The starting design was a 77-residue helical minibinder, rich in charged residues, with most of its aromatic side chains on the first two helices. It had no reliably predicted placement on its target, fucose mutarotase from Danio rerio.

Target sequence: MVILKGIPSVLTPELLYVLAQMGHGDELVLADANFPTSSVCKCGPVEIRADGVRIPELLKAILKLFPLDTYDESAAVMDLVPSDLLKGLKVPIWDQYSELLKQAGSDGNMKPVERFAFYERAKKAFAVVATGETALYGNLIIKKGVIPPEEQC

Starting binder sequence: NDEDDEDLLRYILYIAETAEEFEEGDPAFYREARREIDFFVRYVRRQGRGREAARRLRRLARRHTRELREMLRELEQ

Structure prediction before any mutation:
Amino acid sequence: MVILKGIPSVLTPELLYVLAQMGHGDELVLADANFPTSSVCKCGPVEIRADGVRIPELLKAILKLFPLDTYDESAAVMDLVPSDLLKGLKVPIWDQYSELLKQAGSDGNMKPVERFAFYERAKKAFAVVATGETALYGNLIIKKGVIPPEEQC
Amino acid sequence: NDEDDEDLLRYILYIAETAEEFEEGDPAFYREARREIDFFVRYVRRQGRGREAARRLRRLARRHTRELREMLRELEQ
Repeated sequence: MVILKGIPSVLTPELLYVLAQMGHGDELVLADANFPTSSVCKCGPVEIRADGVRIPELLKAILKLFPLDTYDESAAVMDLVPSDLLKGLKVPIWDQYSELLKQAGSDGNMKPVERFAFYERAKKAFAVVATGETALYGNLIIKKGVIPPEEQC
Repeated sequence: NDEDDEDLLRYILYIAETAEEFEEGDPAFYREARREIDFFVRYVRRQGRGREAARRLRRLARRHTRELREMLRELEQ
């Protein structure tokens, strides 16, 4: 937990350090509770634990500090496997993500990525944040952009 | 609609074309891939669209893996 002016307390020192270390184009995975975070992170990403935190709350806090990429797709979600799609499974949490992305200056679009491809992309991410998000298909990838010169301190 | 159906076909094709890569190294993913293929075959065959789906998948296919060949055979029967 961080106690600093202007910094949401949900942003731990470890997470803040990673957010600052990431460069333009680096990706951060916000992983739901079912995501195999530890196994994926053995392939390279920094593993960060946020087990008691839901993704919309964490994303809102991150986006106060984290510039989204504007030169490429800034966000991605794990697409429903055929069986879940055909059963009519809905993923209402994606609407929350889209709204938070819009509030941060994005168009709110999230690219659906096939499950196996999503895992491969996650293995190449800078970091994976393991959260307590219980929504099925709650995983989200965001890509870091640049802070425009007029917004730099 | 037809664009949504094509996206579904491309996804199941991706699963069928890549499943063998996981058979030895990640058997849990392989079993999941097999379950998705089996579900898809049963679903489209119950709709009477097995041969149509097989024809469309053949047009889209880029790799003729064991899983793809088996899926196509089952769809056509």

All structures and binding effects described here were computed, not measured. Residues belong to the binder unless identified as the target's.

## Variant 1: Leu8Ile + Ile12Leu

Leu8Ile + Ile12Leu, on helix 1, was predicted to be harmful. Both side chains kept their size and hydrophobicity but changed their branching. The binder had no settled position before or after, so contacts could not explain the loss.

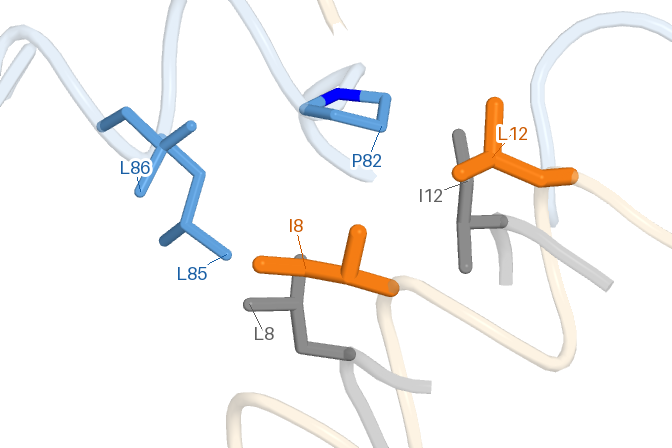
Leu8Ile + Ile12Leu near target Pro82, Leu85 and Leu86, with old side chains in gray, new ones in orange and target residues in blue. Throughout, dashed lines are the polar contacts of just the one model drawn; the description keeps to bonds found in a majority of the models.

## Variant 2: Glu67Tyr

On helix 4, Glu67Tyr was predicted to be harmful. An acid gave way to an aromatic ring, but the binder's placement stayed uncertain, as did the cause.

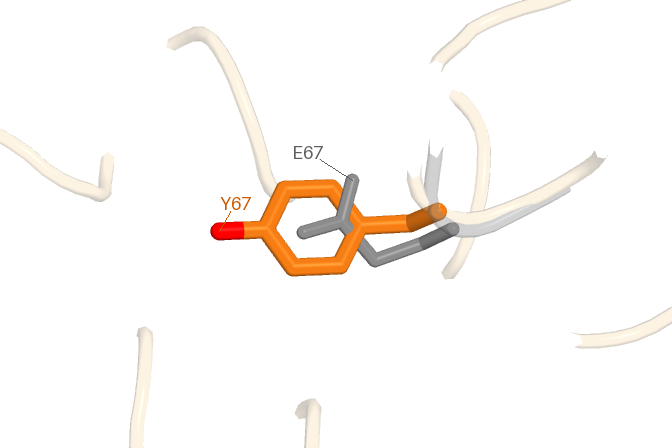
Glu67Tyr, with no target residue near enough to draw.

## Variant 3: Glu36Gln

The prediction for Glu36Gln, on helix 2, was a harmful effect. Glutamine kept the shape and removed the charge, hinting that the charge mattered, though no dependable interface supported that reading.

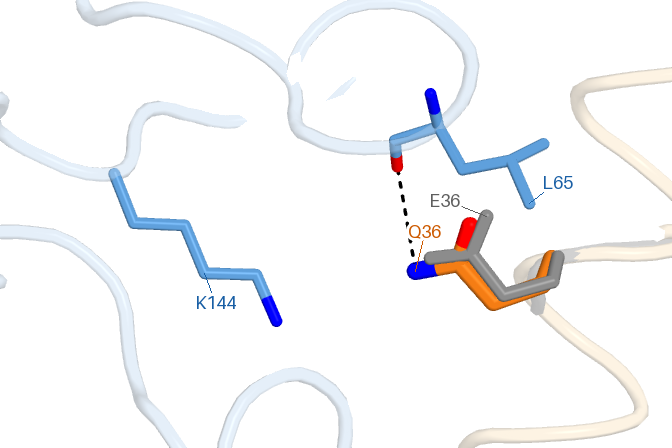
Glu36Gln with target Leu65 and Lys144, the old binder superimposed on the new pose.

## Variant 4: Glu36Met

Glu36Met was also predicted to be harmful. A flexible, nonpolar side chain was no substitute for the carboxylate either, and the docking remained unresolved.

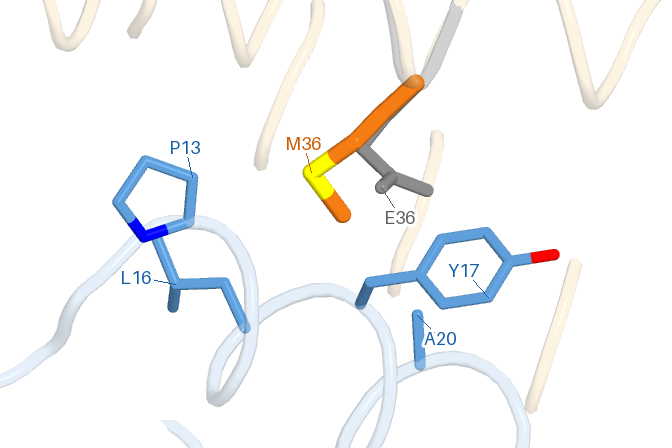
Glu36Met with target Pro13, Leu16, Tyr17 and Ala20, the old binder overlaid on the new pose.

## Variant 5: Ile12Trp + Glu32Tyr

Together, Ile12Trp + Glu32Tyr were predicted to be harmful. They added bulky rings to helices 1 and 2 and removed an acid. No trustworthy pose emerged, and neither edit could be blamed alone.

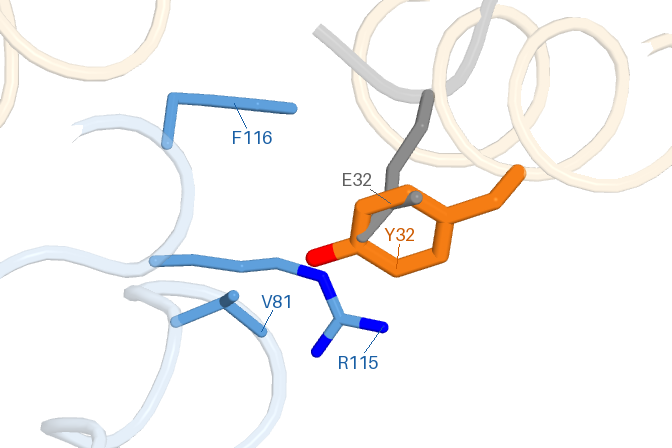
Glu32Tyr near target Val81, Arg115 and Phe116.

## Variant 6: Tyr14Met

Tyr14Met was predicted to be harmless, leaving the design about level, and was not kept. Helix 1 apparently tolerated losing this ring, at least while the binder lacked a defined site.

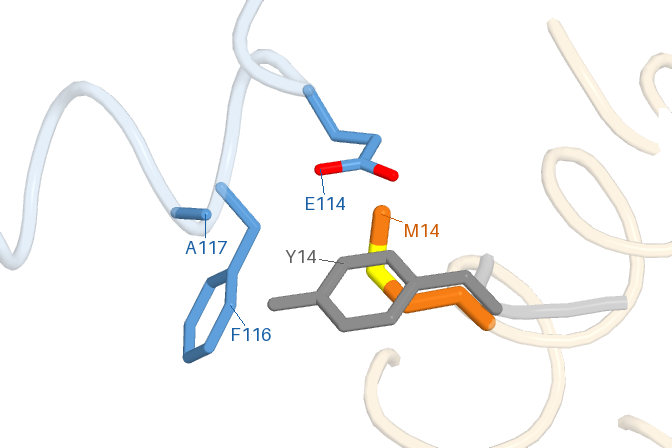
Tyr14Met near target Glu114, Phe116 and Ala117.

## Variant 7: Tyr11Phe + Tyr43Phe

Tyr11Phe + Tyr43Phe came out as harmful in the prediction. The rings, on helices 1 and 2, each lost a hydroxyl. With the binder's position in doubt, the loss could not be traced to any hydrogen bond.

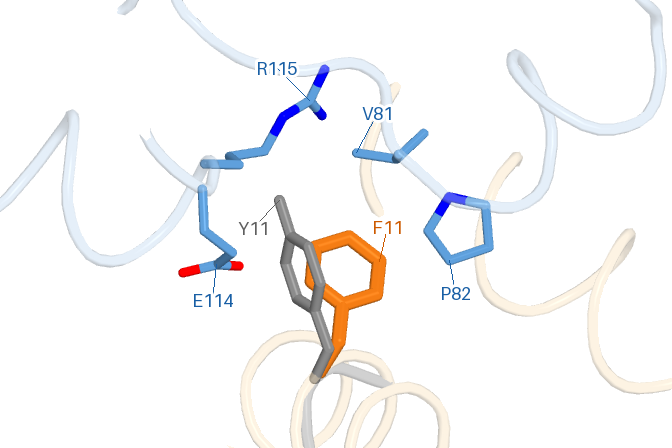
Tyr11Phe with target Val81, Pro82, Glu114 and Arg115, the old binder overlaid on the new pose.

## Variant 8: Ile12Phe

Ile12Phe was predicted to be harmful, again without a clear pose. Like leucine and tryptophan in the paired edits, phenylalanine lacks isoleucine's branch near the backbone, so that shape may have suited this helix 1 position.

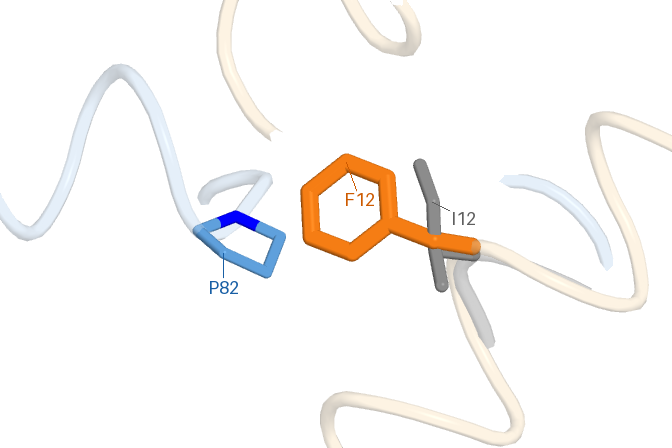
Ile12Phe with target Pro82, the old binder superimposed on the new pose.

## Variant 9: Ile15Ala

Trimming helix 1 with Ile15Ala was predicted to be harmful. Lost hydrophobic surface was a plausible cause, but there were no reliable contacts to check it against.

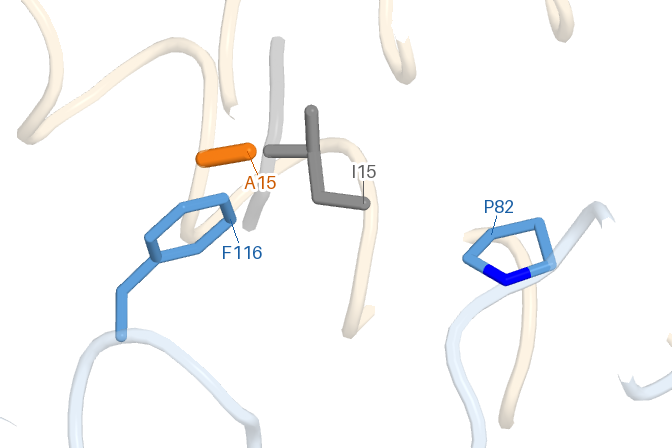
Ile15Ala near target Pro82 and Phe116.

## Variant 10: Phe29Tyr

Phe29Tyr, on helix 2, was predicted to be helpful, and this variant replaced the start as the working design. The binder now took a credible pose, with Tyr29 against target Phe116 and Tyr119. Tyrosine kept a ring suited to that aromatic patch and added a polar tip. The hydroxyl made no hydrogen bond to the target here, so its contribution was unclear.

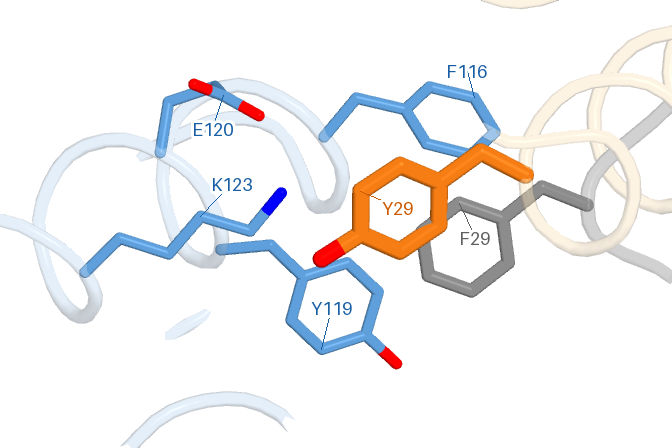
Phe29Tyr near target Phe116, Tyr119, Glu120 and Lys123.

## Variant 11: Asp7Tyr + Gly25Arg

Asp7Tyr + Gly25Arg was predicted to be helpful, and both edits joined the working design. On helix 1, Asp7 had made no consistent contact, whereas Tyr7 hydrogen-bonded to target Asp79, an acid that an aspartate would tend to repel. In a loop, Arg25 only grazed target Phe116 and Glu120, where glycine had made no lasting contact.

Elsewhere, Ile12 settled against target Pro82 and Glu36 against target Ser83. Tyr29 left target Tyr119 and gained a hydrogen bond to target Glu114. Tyr7 looked the likelier contributor, but the edits were not tested separately.

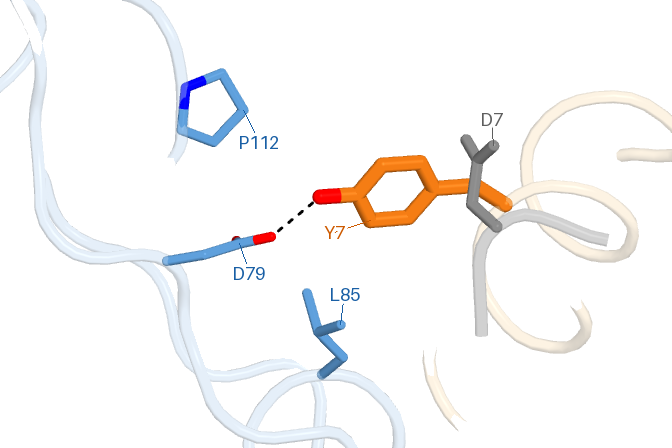
Asp7Tyr near target Asp79, Leu85 and Pro112.

## Variant 12: Glu36Leu

Glu36Leu was predicted to be very harmful. Glu36 had lain against target Val81, Pro82 and Ser83, hydrogen-bonding to both the backbone and side chain of that serine. Leucine can make neither bond, and the binder lost its defined pose, suggesting that the glutamate was an anchor.

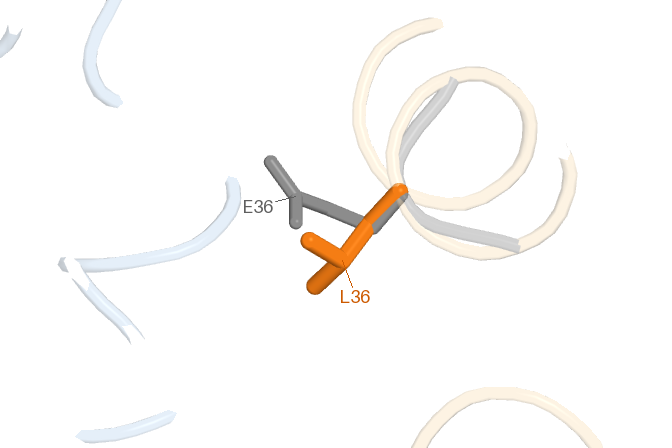
Glu36Leu, the old binder overlaid on the new pose, with no target residue near enough to draw.

## Variant 13: Tyr11Ser

On helix 1, Tyr11Ser was predicted to be very helpful and was carried forward. Tyr11 had hydrogen-bonded to the backbone of target Leu80 and pressed against target Leu80, Val81, Pro82, Leu85 and Glu114. Ser11 merely brushed target Leu80, Pro82 and Leu85. Meanwhile, Tyr7 gained packing against target Leu85, and Phe39 lost contact with target Lys87.

Despite its many contacts, the large ring may have crowded the target loop, with serine allowing neighboring side chains to fit better.

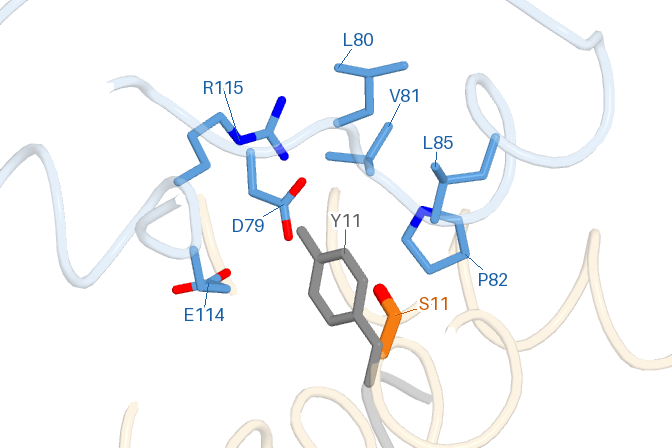
Tyr11Ser near target Leu80, Val81, Pro82, Leu85 and Glu114.

## Variant 14: Tyr29Asp + Tyr43Val

The helix 2 pair Tyr29Asp + Tyr43Val was predicted to be harmful. Asp29 touched target Phe116 and Tyr119 but lacked tyrosine's hydrogen bond to target Glu114. The shorter Val43 gave up Tyr43's contact with target Leu86.

Glu32 gained contact with target Phe116, but like charges also drew together: Arg25 near target Lys123, and Asp26 near target Glu120. The lost bond, lost packing and repulsion could each have contributed.

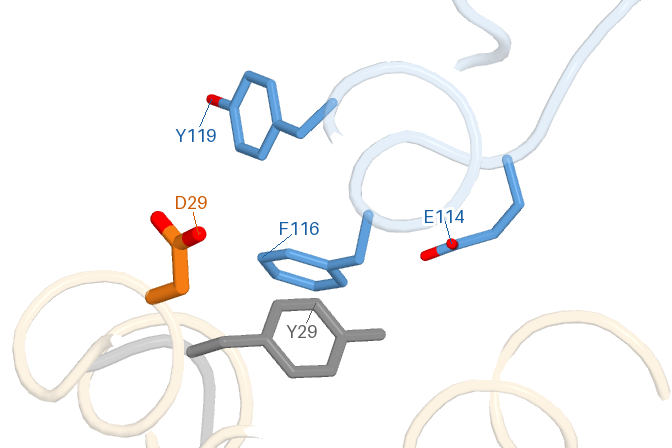
Tyr29Asp near target Glu114, Phe116 and Tyr119.

## Variant 15: Glu36Gln

Applied to the current working design, Glu36Gln was predicted to be very harmful. Glutamine retained the hydrogen bonds to target Ser83 and the contacts with target Val81 and Pro82, but no longer packed against the serine. Tyr7 reached target Pro112, while Glu32 lost its salt bridge to target Arg115.

Hydrogen bonding alone therefore seemed insufficient. A charged carboxylate may accept stronger bonds than an amide, particularly near the start of a helix, where target Ser83 sat.

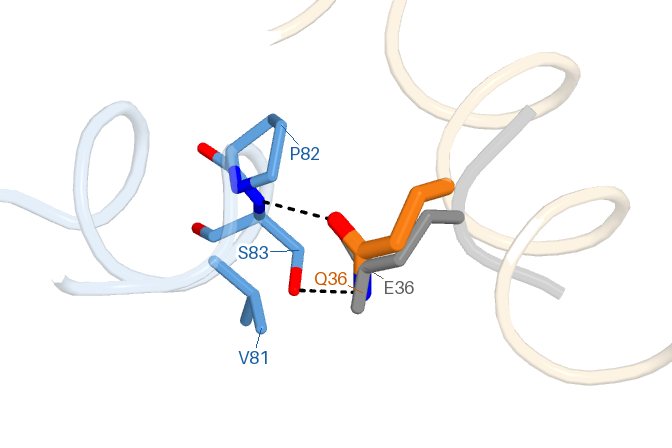
Glu36Gln near target Val81, Pro82 and Ser83.

## Variant 16: Ser11Leu

A harmful effect was predicted for Ser11Leu. Leucine rested against target Pro82, which serine had only skimmed. Ile15 gained contact with target Glu114, but Phe22 came away from target Phe116. As with tyrosine, bulk at position 11 may have shifted helix 1 at a cost elsewhere.

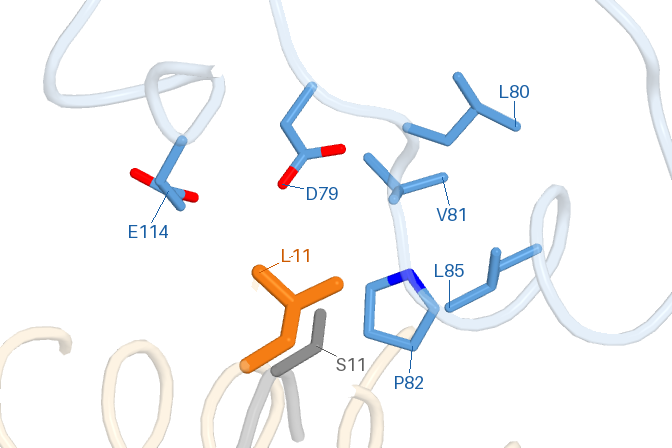
Ser11Leu near target Leu80, Val81, Pro82, Leu85 and Glu114.

## Variant 17: Tyr14Asn + Ile15Tyr

Tyr14Asn + Ile15Tyr, on helix 1, was predicted to be harmful. Asn14 scarcely reached target Glu114, against which Tyr14 had packed, while Tyr15 met target Pro82 as isoleucine had. Phe39 regained target Lys87, but Glu32 came close to the like charge of target Glu114. Thinner packing and repulsion were possible causes, though neither edit was isolated.

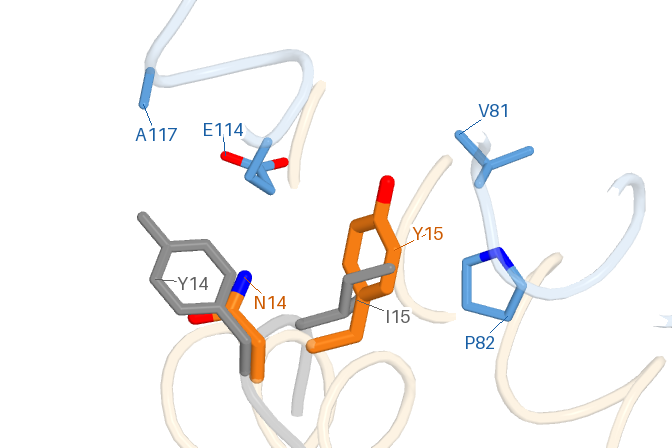
Tyr14Asn + Ile15Tyr near target Val81, Pro82, Glu114 and Ala117.

## Variant 18: Glu36Leu

With Ser11 now in place, Glu36Leu was again predicted to be very harmful. Removing the carboxylate that bonded to target Ser83 once more left the binder without a dependable pose. The change on helix 1 apparently could not compensate.

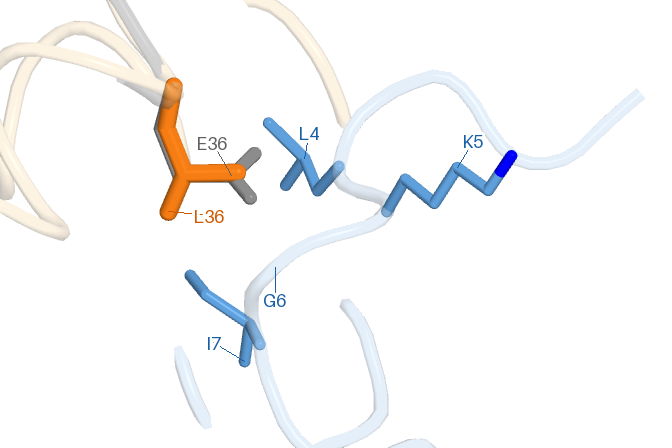
Glu36Leu with target Leu4, Lys5, Gly6 and Ile7, the old binder superimposed on the new pose.

## The resulting design and what the target favors

The best design was variant 13, carrying Asp7Tyr + Tyr11Ser + Gly25Arg + Phe29Tyr. It was predicted to be far better than the start, with moderate confidence in its modelled interface.

Final binder sequence: NDEDDEYLLRSILYIAETAEEFEERDPAYYREARREIDFFVRYVRRQGRGREAARRLRRLARRHTRELREMLRELEQ

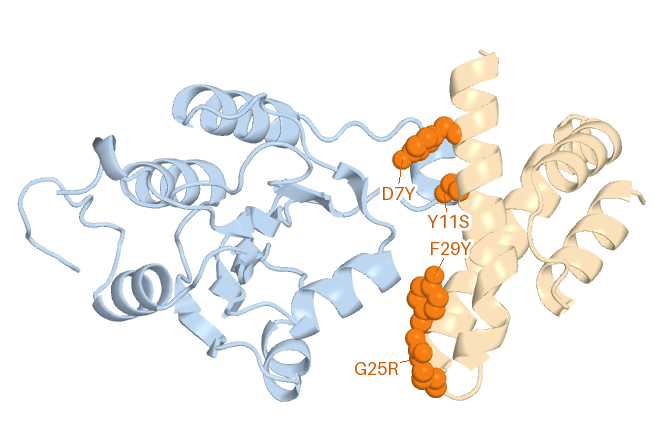
The final complex, with the target in pale blue, the binder in pale orange and side chains that differ from the start as orange spheres.

The predictions favored laying helices 1 and 2 across two target stretches, Asp79 to Leu86 and Glu114 to Phe116. On the first, the clearest preference was for glutamate at binder position 36, hydrogen-bonded to target Ser83. Hydrophobic and aromatic side chains surrounded it: Leu8, Ile12 and Ile15 covered target Pro82, while Leu8, Phe39 and Tyr43 met target Leu86. Tyr7 offered a hydrogen bond to target Asp79 and packing to target Leu85.

On the second stretch, the favored design placed aromatic rings, Phe22 and Tyr29, against target Phe116. Tyr29 also hydrogen-bonded to target Glu114, Tyr14 packed against that same residue, and the acidic Glu32 paired with target Arg115. Several of these roles rested on modelled contacts or paired edits alone, so they were less certain than the preferences at positions 11, 29 and 36.

The predictions favored keeping position 11 small, as serine, even though larger residues touched more of the target. They argued against neutral or hydrophobic replacements for Glu36, against shrinking the side chains that covered the target's nonpolar surface and, more tentatively, against bringing like charges near target Glu114, Glu120 or Lys123.